Changes to a minibinder against a translation elongation factor-like protein

The target, a translation elongation factor-like protein from the Patescibacteria group, or possibly one domain of it, has the sequence: MLEIKDRKMTYQKVGKVVHFFDKILVAVIEATDGAIKVGDMVRIGEEGTGVEQKVESMQVEHAQVDGVAKGKEAALKVTAAVKTGDVVYKVKE

The starting binder, 87 residues long, is: MKELMKKMEKSAELLSDSKNFKTMEEEKKEAFKLADLLEEYIKIAGRGAWSLGVDILRDEIKKSTEQEELNDLIFQLIDIVEFFKNQ

Backbone model:
Amino acid sequence: MLEIKDRKMTYQKVGKVVHFFDKILVAVIEATDGAIKVGDMVRIGEEGTGVEQKVESMQVEHAQVDGVAKGKEAALKVTAAVKTGDVVYKVKE
Amino acid sequence: MKELMKKMEKSAELLSDSKNFKTMEEEKKEAFKLADLLEEYIKIAGRGAWSLGVDILRDEIKKSTEQEELNDLIFQLIDIVEFFKNQ
């Protein structure tokens, strides 16, 4: 039986991990290439080994924000360990 | 900003070795001082994305009851100082 592996999942580079607090699973993300919004599906890191998750919340200056614009930073809680320098990809549908 | 950075570096240096403190309580007090300095730096530098990490680290340090765990949390505060120092 043929397994269909090529579902239409387009990943767009939008940013990178600037810093990761590994004990508390919080990443500071910079939107270097495009905006990131609450509700986006992202992959942090490379295919196969990266962390895939929905962006459930983002914070700046003690407040929840709807997203981060290109050139700006925001905090994101991550579901598993990431590394400084990991590229953040957004899933386009 | 240079003076605030020097205060953060001094606190980070003291915190880099738990032997500089007689008790975990004293070590935590210095860690809270560094967290306060970091929050001041974050506000002045416009780095608001870093506030969440500092907030959570402060809470985790307060709750910590084991030296190894406290060391890990404190190293994460020190890492922030190192990041800002190299900006």

The site combines strand residues of the target, including Val18, His19, Phe21, Val26, Val28 and Glu73 to Ala75, with loop residues at Asp22 to Ile24 and Gln59 to His62. The binder meets it mainly with its third and fourth helices. All structures and binding effects described here are predicted by computation, and none is measured. Each variant changes the best binder so far, the incumbent, and is compared with it.

The first variant has alanine in place of Leu57 and is a poorer predicted binder. The leucine, on the third helix, rests against the target's Phe21 and Ile24, whereas alanine only grazes Ile24. A methyl group is probably too short to cover this hydrophobic patch, and Leu57 stays.

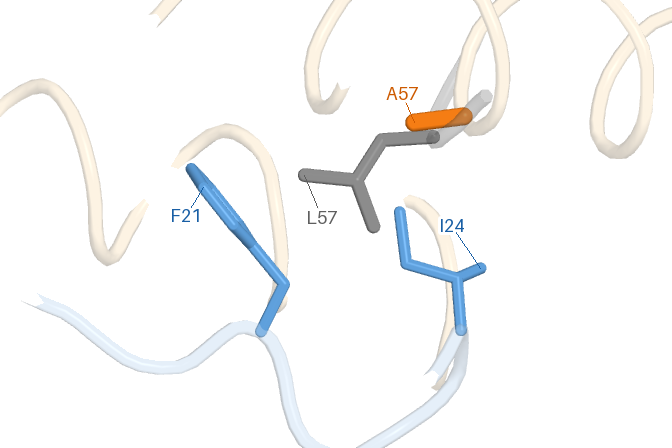
Alanine in place of Leu57 beside the target's Phe21 and Ile24, with the old side chain gray, the new one orange and target residues blue. The close-ups each come from a single predicted structure, whose polar contacts are dashed; the text goes by what most predictions agree on, which may be fewer bonds.

Isoleucine in place of Glu9, with aspartate in place of Glu39, gives a better predicted binder and a new incumbent. Position 9, on the first helix, has no lasting target contact, and either acid at 39, on the second, merely brushes the target's His62. Elsewhere, Ser51 gains packing on the target's Glu61 while Trp50 loses the target's Val18. These contacts do not explain the improvement.

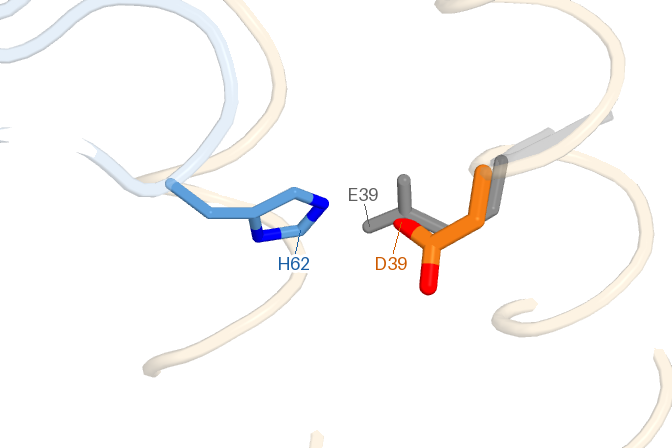
Aspartate in place of Glu39, with the target's His62.

Next come alanine in place of Glu27, phenylalanine in place of Trp50 and glutamate in place of Asp79. This variant is a better predicted binder, and all three changes are carried forward. Position 27 makes no steady contact, and 79 skims the target's His19 both before and after. On the third helix, Phe50 keeps the tryptophan's packing on the target's His19 and Val28 but gives up Phe21 and a hydrogen bond to Glu73. The smaller ring may sit more comfortably, though it cannot be credited separately.

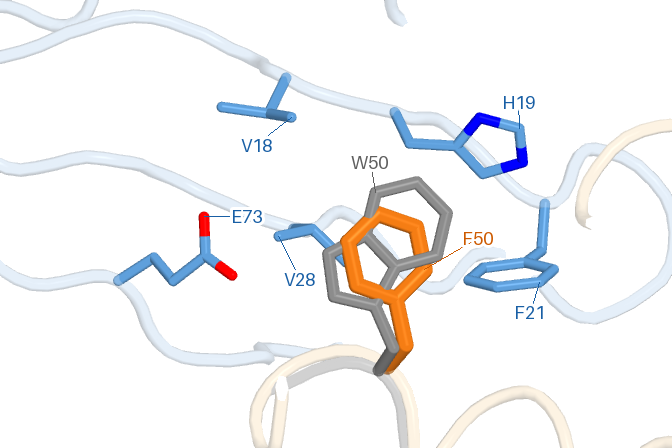
Phenylalanine in place of Trp50, with the target's Val18, His19, Phe21, Val28 and Glu73.

With asparagine in place of Gly53, the design is a much poorer predicted binder. This third-helix glycine lies just within reach of the target's Phe21, Ile24 and Val26. Asparagine presses on Phe21 and Val26, and Ala49 picks up the target's Val28, but the binder's Leu57, Asp72 and Gln76 lose their packing on Ile24, Lys23 and Phe21, respectively. The likely trouble is a polar side chain wedged into a tight, hydrophobic space.

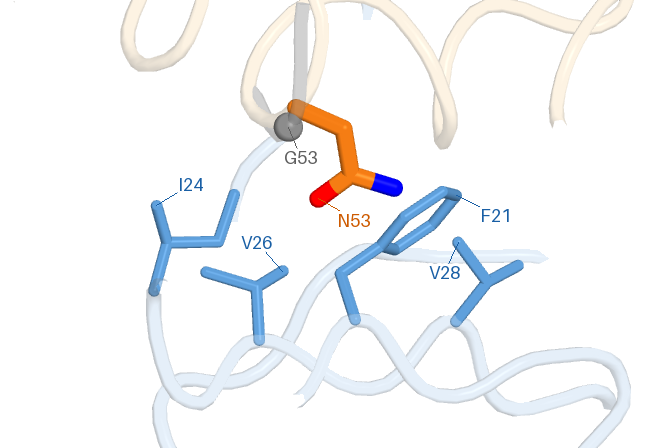
Asparagine in place of Gly53, with the target's Phe21, Ile24, Val26 and Val28.

Lysine in place of Leu57 makes a much poorer predicted binder. It only brushes the target's Phe21 and Lys23, and the fourth helix loses contacts too, including Gln76's hydrogen bond to the backbone of the target's Asp22. Together with the alanine result, this suggests that position 57 needs hydrophobic bulk. A positive charge near Lys23 may add to the cost.

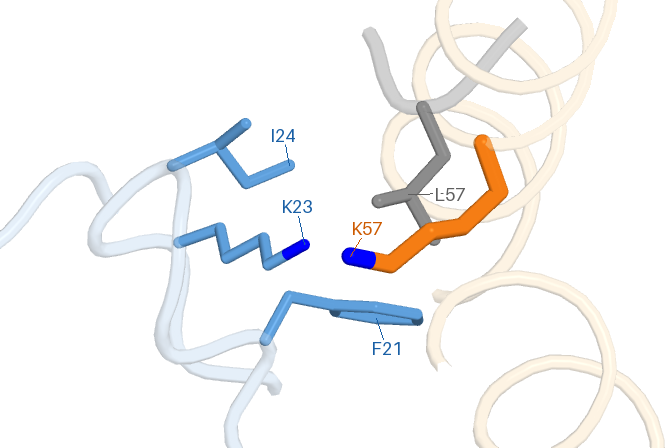
Lysine in place of Leu57, with the target's Phe21, Lys23 and Ile24.

A variant with tyrosine in place of Phe50 and isoleucine in place of Leu52 is a much poorer predicted binder. Tyrosine keeps the ring's contacts and adds the target's Phe21. Leu52, on the third helix, spans the target's Val26, Gln59 and Ala75, but isoleucine retains only Gln59, perhaps because branching next to the backbone shortens its reach. Fourth-helix packing on the target's Val18, Phe21 and Lys23 also thins. Either change could be responsible.

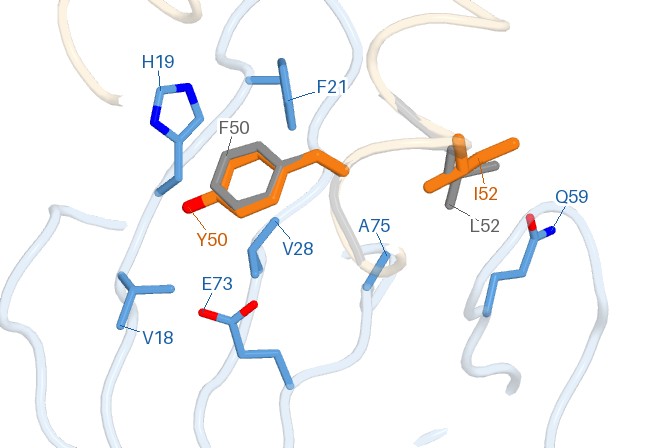
Tyrosine in place of Phe50 and isoleucine in place of Leu52, with the target's Val18, His19, Phe21, Val28, Gln59, Glu73 and Ala75.

Leucine in place of Ala49, tyrosine in place of Phe50 and methionine in place of Ile56 together yield a much poorer predicted binder. In the incumbent, Ala49 fits against the target's Glu73 and Ala74, and Ile56 against Ile24. The variant has no reliable placement on the target, so its contacts cannot be read. Crowding at 49 is plausible but unproven.

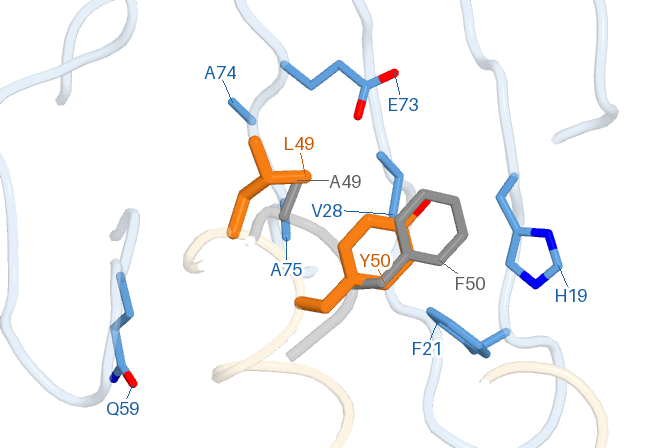
Leucine in place of Ala49 and tyrosine in place of Phe50, with the target's His19, Phe21, Val28, Gln59, Glu73, Ala74 and Ala75.

The variant with leucine in place of Phe83 is a poorer predicted binder. Near the end of the fourth helix, the phenylalanine lies on the target's Val18. Leucine settles on His19 instead, while the binder's Phe50 gains the target's Phe21. Hydrophobic character alone seems insufficient here, and the ring's reach to Val18 may be what counts.

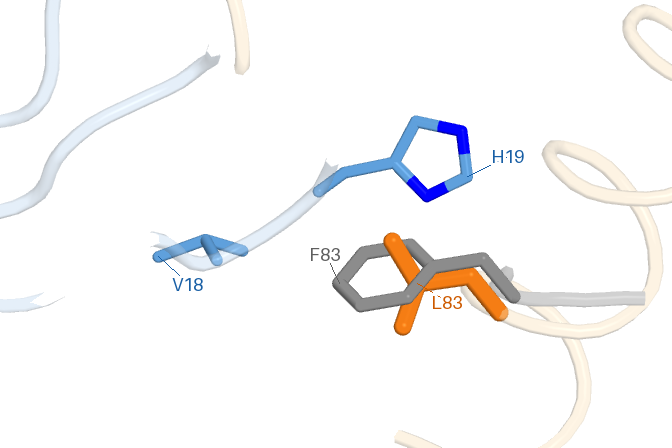
Leucine in place of Phe83, with the target's Val18 and His19.

Threonine in place of Arg47, combined with histidine in place of Phe50, produces a much poorer predicted binder. Arg47, in the loop before the third helix, forms a salt bridge with the target's Glu73 that threonine cannot make. His50 still packs and adds a hydrogen bond to the target's His19, and the binder's Asp39 and Ser51 gain hydrogen bonds around the target's His62. These apparently fail to offset the lost charge pair, the more polar ring, or both.

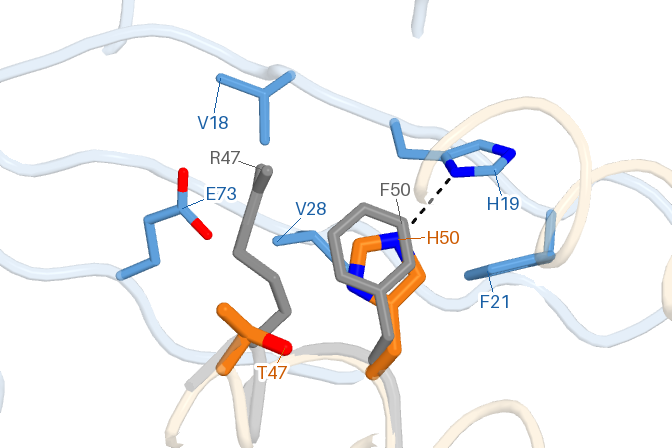
Histidine in place of Phe50 and threonine in place of Arg47, with the target's Val18, His19, Phe21, Val28 and Glu73.

With valine in place of Arg47 and glutamate in place of Leu52, the result is a much poorer predicted binder. It docks differently, with Val47 against the target's Gln59 and Glu52 in a salt bridge with Lys77. That new pair comes at the expense of the bridge to the target's Glu73 and the leucine's hydrophobic packing, and losing both plausibly unseats the binder.

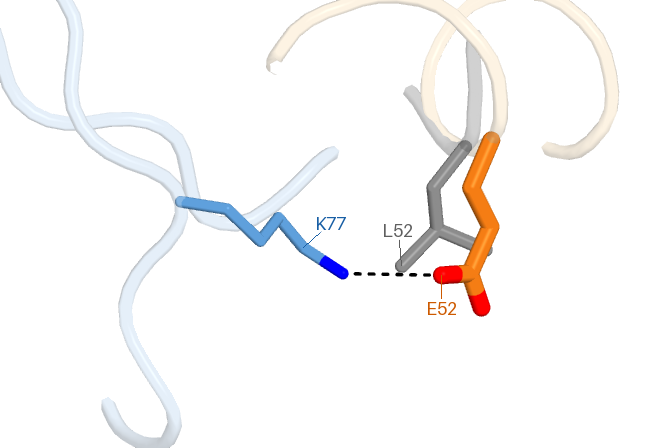
Glutamate in place of Leu52 beside the target's Lys77, with the old binder laid onto the new pose.

Another variant carries tyrosine in place of Phe50, serine in place of Asn71 and tyrosine in place of Gln76, and is a much poorer predicted binder. Position 71 has no steady contact. Gln76, on the fourth helix, hydrogen-bonds to the backbone of the target's Asp22 and Lys23. Tyr76 bonds to Asp22 but loses those backbone links and the packing on Phe21. Tyr50 again adds the target's Phe21; it recurs in poorer variants, but never alone.

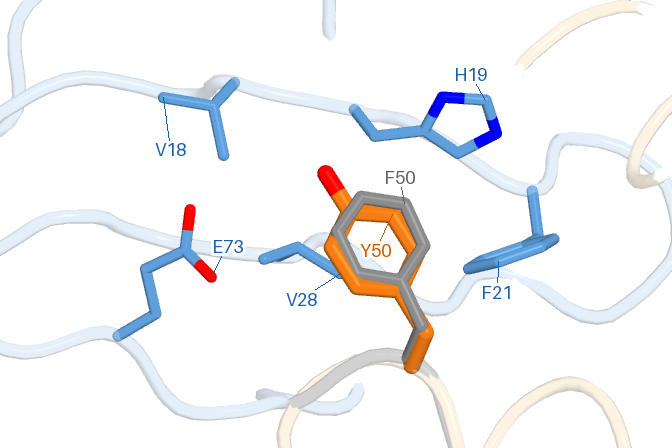
Tyrosine in place of Phe50, with the target's Val18, His19, Phe21, Val28 and Glu73.

Methionine in place of Leu52 gives a better predicted binder, which becomes the incumbent. It keeps the leucine's contacts with the target's Val26, Gln59 and Ala75 and extends to Lys77. A long, flexible, nonpolar chain probably follows this surface more fully, consistent with the packing that isoleucine and glutamate give up.

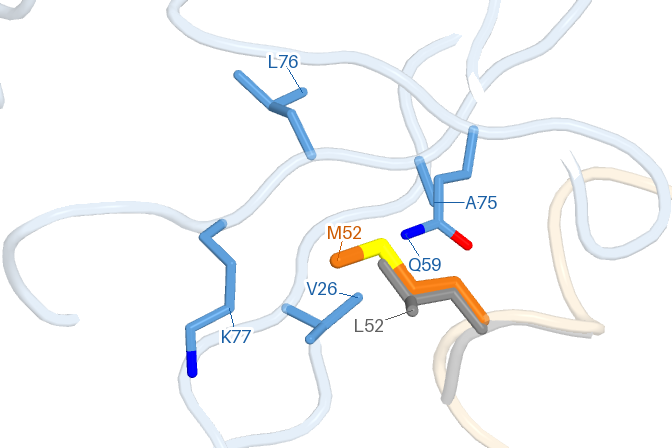
Methionine in place of Leu52, with the target's Val26, Gln59, Ala75, Leu76 and Lys77.

Glutamate in place of Ala49, methionine in place of Gln76 and asparagine in place of Phe83 add up to a much poorer predicted binder. Glu49 brings a negative charge close to the target's Glu73, and Arg47's salt bridge disappears. Met76 preserves packing but cannot make the amide's hydrogen bonds, while Asn83 hardly reaches the target's Val18 and His19. Each is a credible contributor.

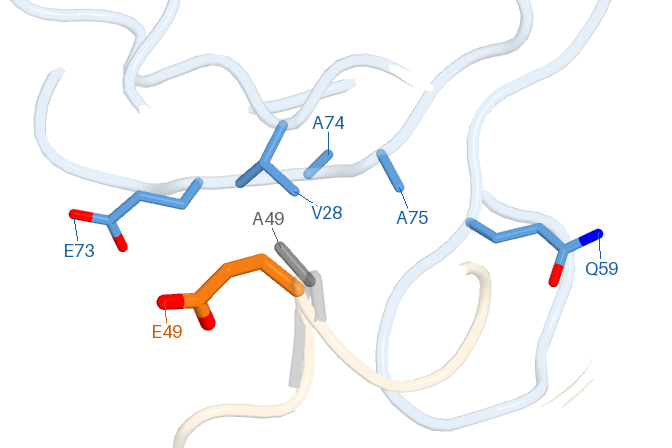
Glutamate in place of Ala49, with the target's Val28, Gln59, Glu73, Ala74 and Ala75.

Aspartate in place of Glu60, with methionine in place of Ile80, makes a comparable predicted binder, and the incumbent stands. Either acid at 60, on the third helix, only skims the target's Ile24. Methionine, on the fourth, covers the target's Phe21 as isoleucine does, so position 80 appears to tolerate another nonpolar chain.

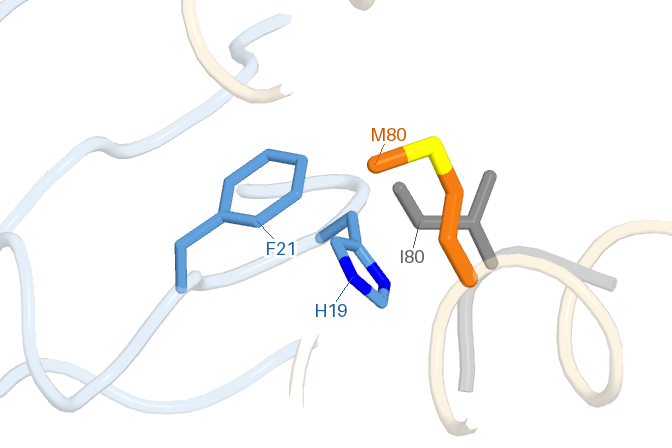
Methionine in place of Ile80, with the target's His19 and Phe21.

The combination of leucine in place of Phe50, threonine in place of Gln76 and arginine in place of Phe83 is a much poorer predicted binder. The incumbent has both phenylalanines on the target's Val18, and neither replacement packs there. Leu50 shifts toward the target's Phe21, and Arg83 moves to His19 and hydrogen-bonds to Thr84. Thr76 loses the bonds to the target's loop backbone. New backbone bonds from Ser51 evidently do not compensate.

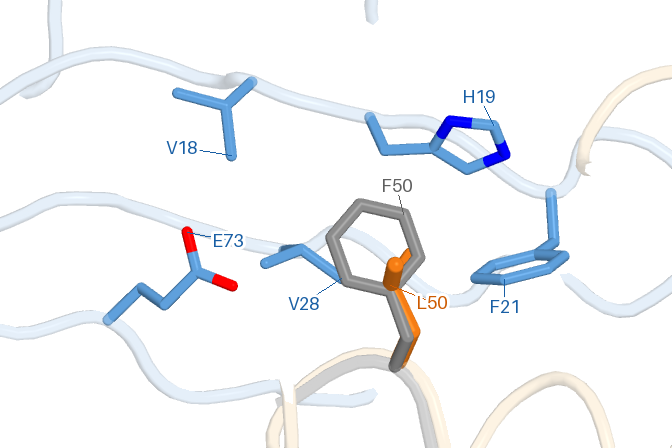
Leucine in place of Phe50, with the target's Val18, His19, Phe21, Val28 and Glu73.

With asparagine in place of Gln76, the design is about as good a predicted binder and is not adopted. The shorter amide keeps the packing on the target's Phe21 and Lys23 and the bonds to the backbone of Asp22 and Lys23, adding another to Asp22. Since tyrosine, methionine and threonine lose those backbone bonds, the amide is probably the useful feature.

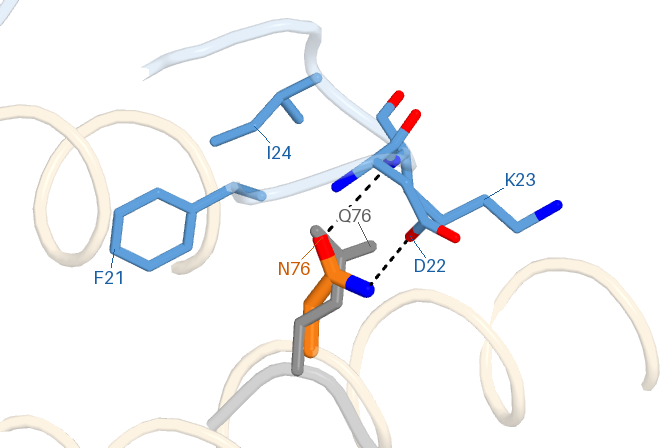
Asparagine in place of Gln76, with the target's Phe21, Asp22, Lys23 and Ile24.

Lysine in place of Glu60 gives a similar predicted binder, leaving the incumbent in place. Lysine lies against the target's Ile24, which glutamate only grazes, yet neither this nor the reversed charge makes a clear difference. The position appears peripheral.

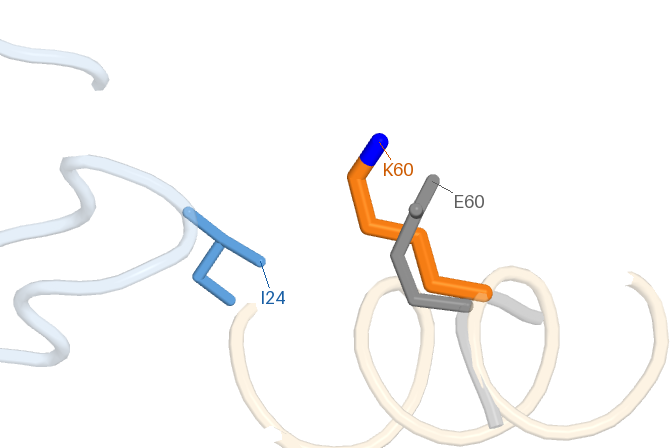
Lysine in place of Glu60, with the target's Ile24.

The best design overall carries Ile9, Ala27, Asp39, Phe50, Met52 and Glu79. It is a much better predicted binder than the start, with a confidently modelled interface and the sequence: MKELMKKMIKSAELLSDSKNFKTMEEAKKEAFKLADLLDEYIKIAGRGAFSMGVDILRDEIKKSTEQEELNDLIFQLIEIVEFFKNQ

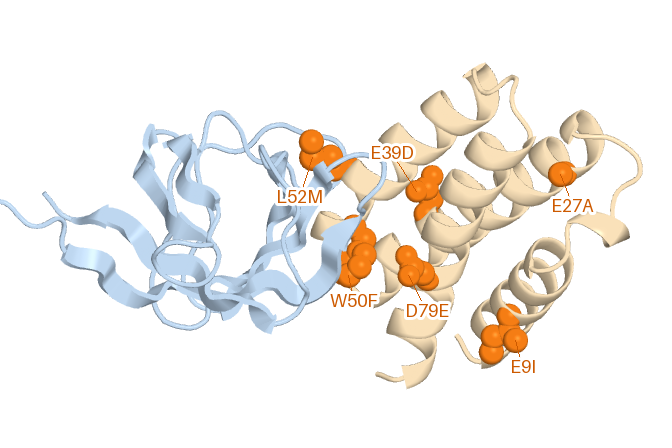
The final complex, with the target pale blue, the binder pale orange and the side chains that differ from the start as orange spheres.

Against this target, the predictions favor close hydrophobic packing from the third and fourth helices. The clearest preferences, from single changes, are for methionine at binder position 52 reaching from the target's Val26 to Lys77, glycine at 53, leucine at 57 over Phe21 and Ile24, and phenylalanine at 83 on Val18. Combined changes suggest keeping phenylalanine at 50 and a small, uncharged residue at 49, while isoleucine or methionine serves at 80.

Around this core, the favored designs pair Arg47 with the target's Glu73 and offer an amide at 76 to the backbone of Asp22 and Lys23. The best also bonds Gly48 to the target's Glu61 backbone, Asp55 to His62 and Asp72 to Lys23, though those positions are untested. The predictions argue against crowding 53, shrinking or charging 57 and, less certainly, placing an acid beside the target's Glu73 or trading core packing for extra polar contacts.